The target is a thioesterase from Actinomycetes.

Target sequence: MSYISLIRPRWSDMDVYGHVNHANMVTLLEEARIPLLFGDAVRAGLTELPKGIVVVKLAVHYRSPIVVSDQDIRVEISLKDLKHASFTLGYRVHSGPAEADKVAVTAETVLAPFDTASERPRRLTEDERAFLEKGFADA

Starting minibinder: GAKIYPWKGPYNIVAILEFRGKLYMIVRESKNEVLVFDLDTGDYIFVDITSDDPYDIGYQVIKHL

Structure prediction before any mutation:
Amino acid sequence: MSYISLIRPRWSDMDVYGHVNHANMVTLLEEARIPLLFGDAVRAGLTELPKGIVVVKLAVHYRSPIVVSDQDIRVEISLKDLKHASFTLGYRVHSGPAEADKVAVTAETVLAPFDTASERPRRLTEDERAFLEKGFADA
Amino acid sequence: GAKIYPWKGPYNIVAILEFRGKLYMIVRESKNEVLVFDLDTGDYIFVDITSDDPYDIGYQVIKHL
């Protein structure tokens, strides 16, 4: 299943045609994962996970434009892969807030946790791995 | 091949390396040494380097993988 995030694009996110600028889509993807990684994870006791995560790789497919309006856009986030020291999130970005609104953008990010004190990459803990496996089942 | 992506983000990361279907993070430890971190396993090695250029560093790292 997927974690659902509702994001409101701002005027500053649009190009001259009133569509979400392709570079600003990347910012919206980051905003979409924040409630999961800074909200739900912290509530589950995983206070170290949000302190140091880097995006290692990003792929975005722009399938159709998204009109910037007074509506939210729906972002469905899923776990695509889980390794010992990285994980991959998949994104389905709808043109509007409803499940029935068409998927306009798809993306994937490879994310790696960091130990901020040592400034080195680190393995995911067992609890972090369990959270990632469960966090997309009930969202 | 190998694909070397110089890093422009935070931390003392030199580059992301994609080699034989795997992702590695290359982190500077000193002027002449990098840590090479396997993002699949979390294992790492240290590699001596002789350049500051991320592409040269990447090719030096590949010789140890």

Every structure here is a prediction, and every statement about binding is inferred from those predictions, with nothing measured.

The first mutant is Y11R, in a binder loop where the tyrosine lies against the target's V54, F114 and E119. Predicted binding is essentially unchanged, and the starting design stays. The arginine keeps only the contact with F114, which suggests that the tyrosine's other contacts add little here.

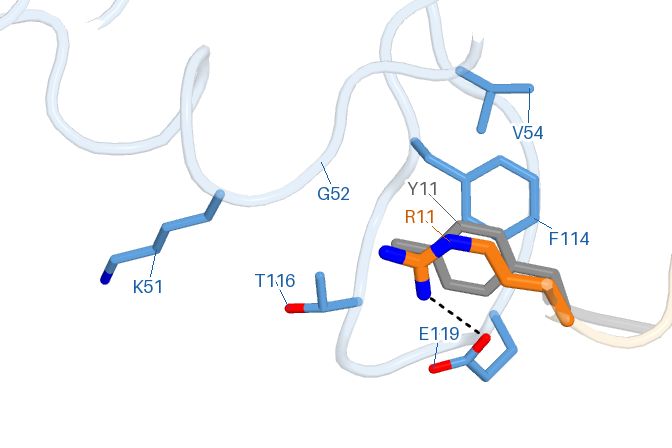
Y11R near the target's V54, F114 and E119, with the old side chain in gray, the new one in orange and target residues in blue. The close-ups each come from a single predicted structure, whose polar contacts are dashed; the description keeps to bonds found in a majority of the models.

The next mutant combines I13V, L23Q, M25Y and G42W. On the target, I13 touches F114, L23 touches V110, M25 meets F114 and P121, and G42 grazes A85 and R123. Predicted binding is greatly reduced. The model cannot place this binder reliably, so there are no new contacts to read. Changing the size or polarity of several nonpolar residues may spoil the fit.

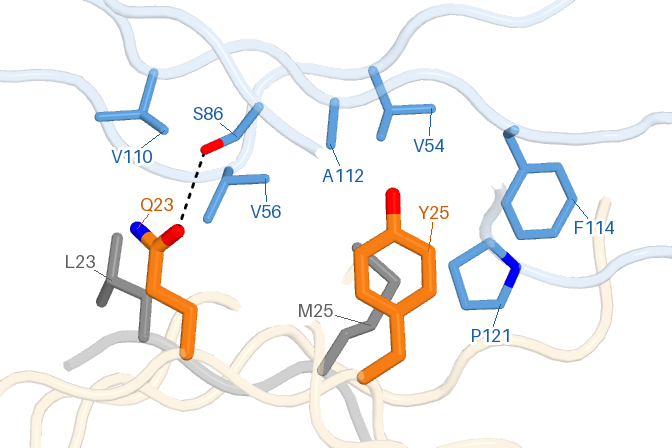
M25Y and L23Q with the target's V110, F114 and P121.

I16Y, L23K and D40E come together. I16 rests on the target's V56 and L23 on V110, while D40 lies against K83 and shares a backbone hydrogen bond with H84. By the model, this mutant is far less likely to bind. Again no dependable complex emerges. A charged lysine beside a valine is a plausible problem, though any of the replacements could contribute.

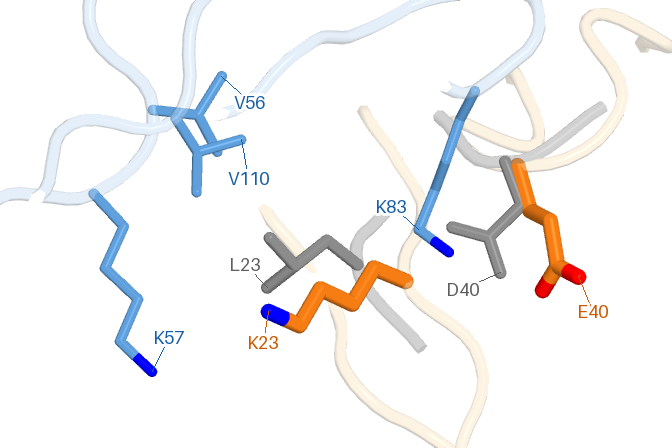
D40E and L23K with the target's V56, K83 and V110.

I16Y is then tried alone, replacing the strand isoleucine that meets the target's V56. It is predicted to weaken binding. The tyrosine still touches V56, but the binder's L23 shifts from V110 to V56. The ring probably fits this surface less well than a compact aliphatic side chain, and I16 stays.

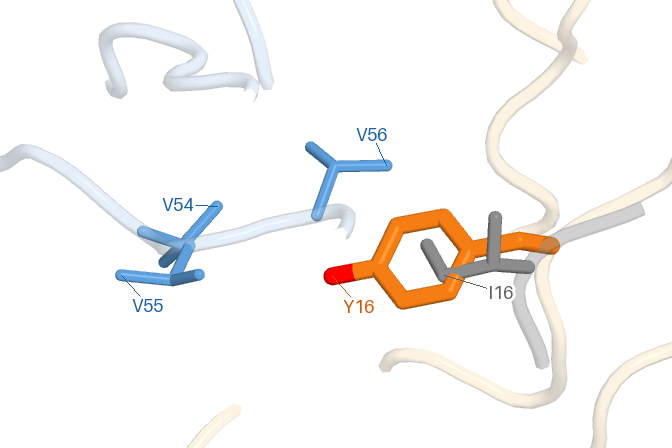
I16Y beside the target's V54, V55 and V56.

Y11E, L23I and L39F form the next mutant. Y11 meets the target's V54, F114 and E119, and L23 meets V110. L39, in a loop, touches V56 while its backbone hydrogen-bonds to A85 and S86. The mutant is predicted to bind much more weakly. I23 keeps V110, and F39 keeps its hydrogen bonds and adds side-chain contact with the target's A85, A112 and P121. However, E11 leaves the interface, and the binder's W7, V27 and D43 lose their partners. The larger ring may nudge the binder out of position, or the glutamate may suit its nonpolar surroundings poorly.

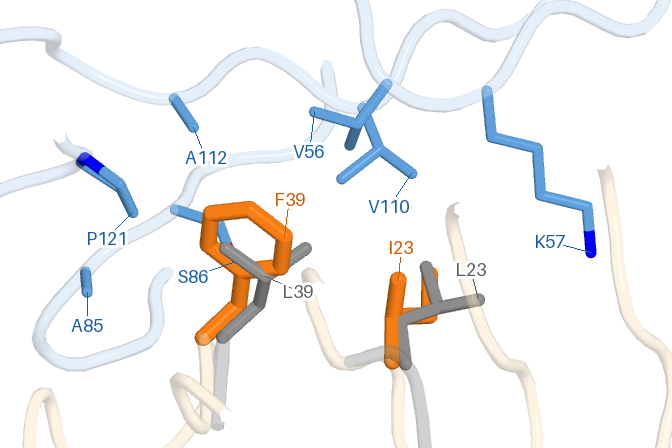
L39F and L23I with the target's V56, A85, V110, A112 and P121.

F46Q replaces a strand phenylalanine that only brushes the target's R120. Predicted binding is improved, and this mutant becomes the best design so far. The glutamine has no lasting partner on the target. The binder's F37 trades A85 and R122 for R120, and its D43 loses a salt bridge to R123. These shifts do not readily explain the gain.

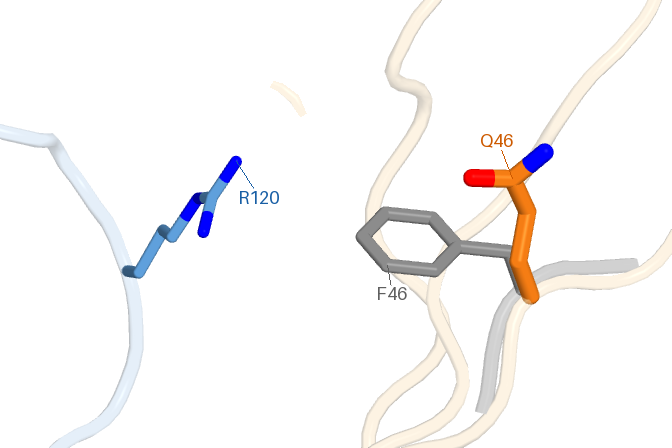
F46Q beside the target's R120.

On that background come I13L, L23H, L39I and T41L. I13 touches the target's F114, L23 touches V110, L39 sits on V56, and the backbone of T41 hydrogen-bonds to R123. Together they are predicted to weaken binding sharply. L13 loses F114, H23 moves to V56, and the binder's E18 loses its salt bridge to K57. Backbone bonds at positions 39 and 41 survive, so poorer side-chain fit is the likelier cause.

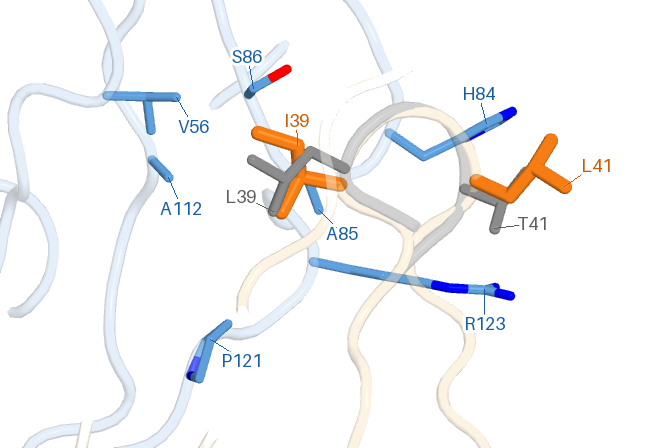
L39I and T41L with the target's V56, A85, S86 and R123.

The next mutant carries V27T, N32D, L35F and F37M. V27 touches the target's P121, L35 touches R120, F37 touches both, and N32 makes no regular contact. It is predicted to bind more tightly, and all four replacements enter the best design so far. T27 now meets the target's F114, F35 covers R120 and P121, and M37 reaches A85, P121 and R122, while D32 remains free. Elsewhere, the binder's I13 and M25 gain V54, and N12 takes over E119 from Y11. Moving the ring to position 35, with a flexible methionine nearby, may seat the binder better, although no replacement is tested alone.

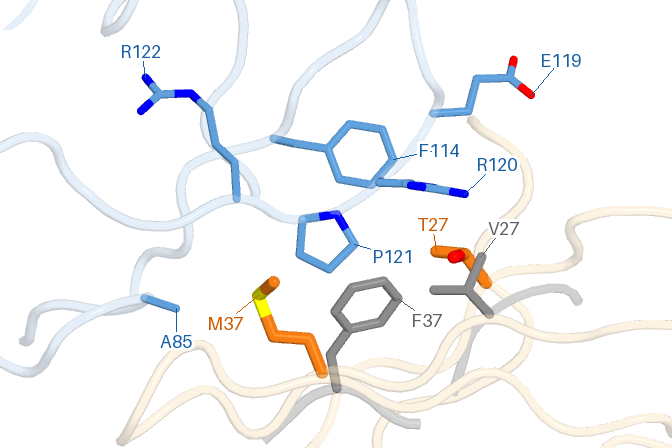
F37M and V27T with the target's A85, F114, P121 and R122.

E18Q, T27I, M37F and Q46R follow. E18 and Q46 just reach the target's K57 and R120 respectively, T27 touches F114, and M37 lies along A85, P121 and R122. Predicted binding is reduced. Q18 hydrogen-bonds to K57, but I27 moves to P121, F37 returns to R120 and P121, and R46 finds no partner. The binder's I13 and M25 lose V54, and N12 loses E119. Undoing much of the previous rearrangement probably outweighs the new hydrogen bond.

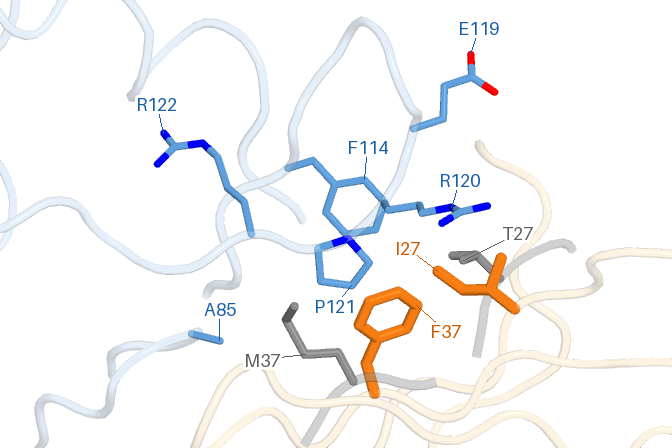
M37F and T27I with the target's A85, F114, R120 and P121.

K22R, E33K and Q46F are applied together. K22 and E33 have no consistent contact with the target, and Q46 skims its R120. The mutant is more likely to bind, by the model, and becomes the best design so far with all three replacements. R22 and K33 stay clear of the target, while the restored F46 rests against R120. Since removing this ring helped earlier, its value may depend on its new neighbors, or the gain may come from the other replacements.

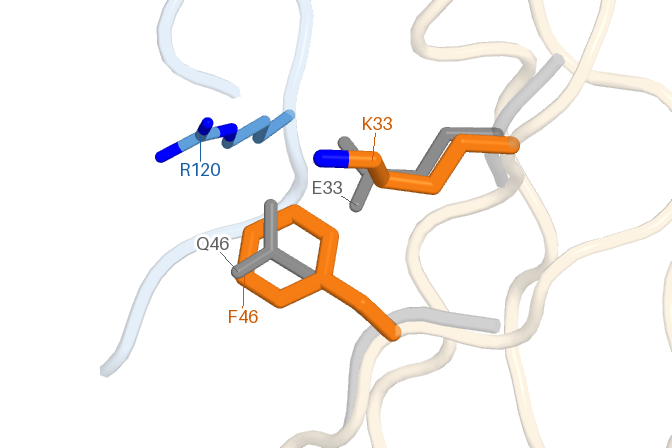
Q46F and E33K, with the target's R120.

E29R, D40N and D43N each remove a negative charge. E29 forms a salt bridge with the target's R120, D40 now forms one with K83, and D43 has no stable partner. Predicted binding is reduced by a large margin. R29 puts positive charge next to R120, N40 keeps its backbone bond to H84 but loses the salt bridge, and N43 only grazes R123. This basic stretch of the target probably favors acidic partners.

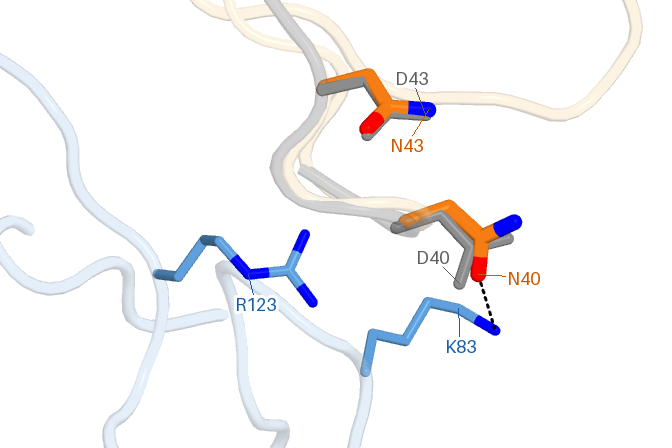
D40N and D43N with the target's K83 and R123.

L39Y alone replaces the leucine that now touches the target's V56 and A112 and hydrogen-bonds through its backbone to A85 and S86. The mutant is predicted to bind far more weakly. Tyrosine touches more of the target, including P121, but the hydrogen bonds to S86 disappear, and the binder's Y11 and I13 come away from V54. The ring seems too bulky to let the loop sit properly.

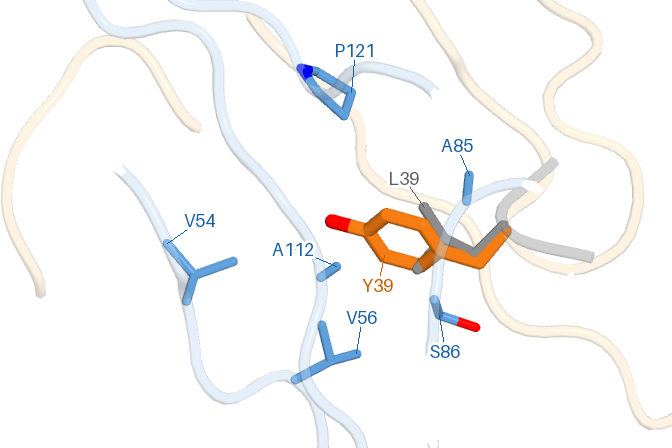
L39Y among the target's V56, A85, S86, A112 and P121.

L39I exchanges that same leucine, seated on the target's V56 and A112, for its isomer. By the model, it is less likely to bind. The backbone bonds remain, but isoleucine misses A112, and the binder's D40 loses its salt bridge to K83. Branching closer to the backbone probably gives the wrong reach, so shape appears to matter as well as size.

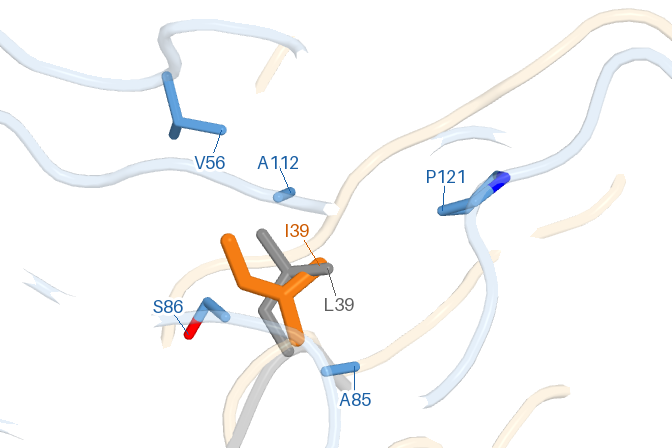
L39I among the target's V56, A85, S86 and A112.

Next are K8E, F35L, M37F and Y59R. F35 covers the target's R120 and P121, M37 meets A85, P121 and R122, and K8 and Y59 lie outside the interface. The set is predicted to weaken binding. L35 and F37 keep the same partners, E8 and R59 gain none, and the binder's L39 loses A112. The contacts explain little, though the result is consistent with F35 and M37 being the better-fitting pair.

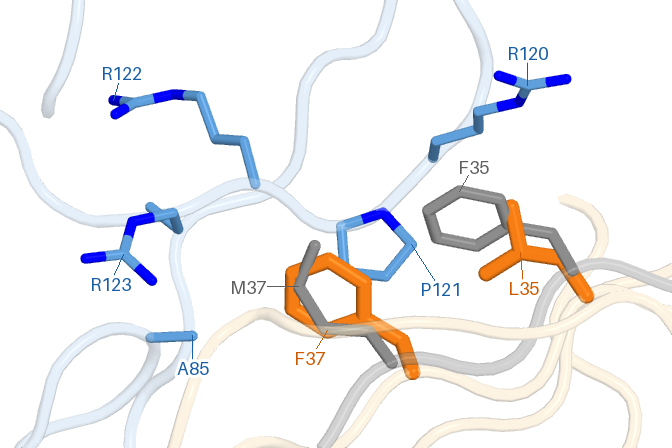
M37F and F35L with the target's A85, R120, P121 and R122.

N12H, E18D and L39M make up another mutant. N12 lies against the target's E119 and hydrogen-bonds to its backbone, E18 brushes K57, and L39 sits on V56 and A112. Predicted binding is reduced. H12 also hydrogen-bonds to E119, while the shorter D18 no longer reaches K57. M39 keeps its backbone bonds but leaves V56 and A112 for A85 and P121, and the binder's M25 loses V54. Thinner coverage of the target's nonpolar strands is a likely cause.

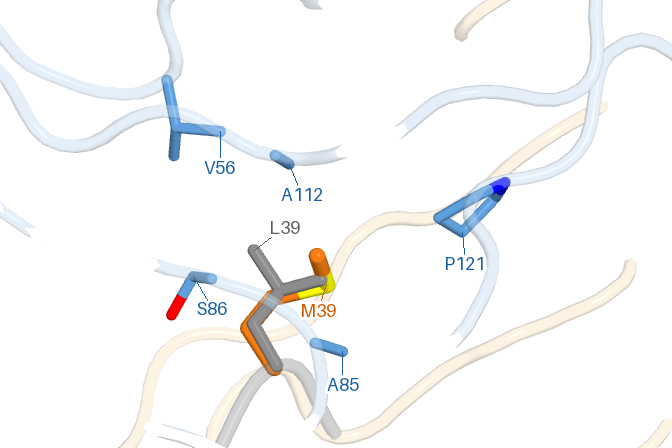
L39M among the target's V56, A85, A112 and P121.

N12F, L39K, D40N and F46Y are combined. N12 hydrogen-bonds to the target's E119, L39 meets V56 and A112, D40 pairs with K83, and F46 rests on R120. This mutant is much less likely to bind, by the model, which finds no trustworthy arrangement for the complex. Placing a charge in leucine's nonpolar site while removing polar links on both sides could account for that.

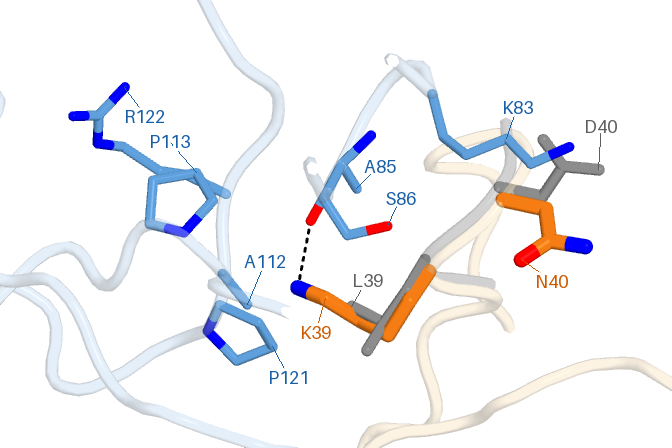
L39K and D40N with the target's K83, A85, S86 and A112.

The best design overall is the K22R, E33K, Q46F mutant. It differs from the start by K22R, V27T, N32D, E33K, L35F and F37M, and it is far more likely to bind by the model, with a confidently predicted interface.

Final sequence: GAKIYPWKGPYNIVAILEFRGRLYMITRESKDKVFVMDLDTGDYIFVDITSDDPYDIGYQVIKHL

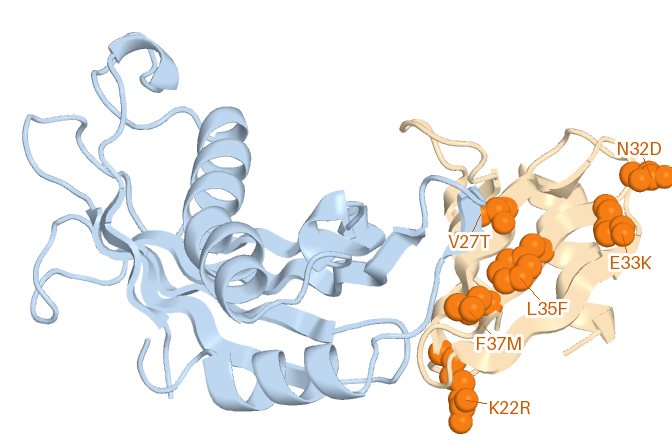
The final complex, with the target in pale blue, the binder in pale orange and side chains that differ from the start as orange spheres.

Against this target, the predictions favor nonpolar side chains over V54, V56 and F114, supplied by the binder's W7, Y11, I13, I16 and M25. Position 11 also tolerates arginine, whereas position 16 prefers isoleucine to tyrosine. The clearest preference is for leucine at binder position 39, which meets the target's V56 and A112 while its backbone bonds to A85 and S86. Tyrosine and isoleucine each reduce predicted binding there, as does every combination that changes this residue.

Evidence from combined replacements also favors the binder's F35 and M37 around the target's P121, N12 beside E119, and the acidic E29 and D40 opposite R120 and K83. The preference at binder position 46 is unsettled. The predictions argue against crowding position 39, putting charge on the nonpolar surface, and stripping acidic residues from beside the target's basic ones.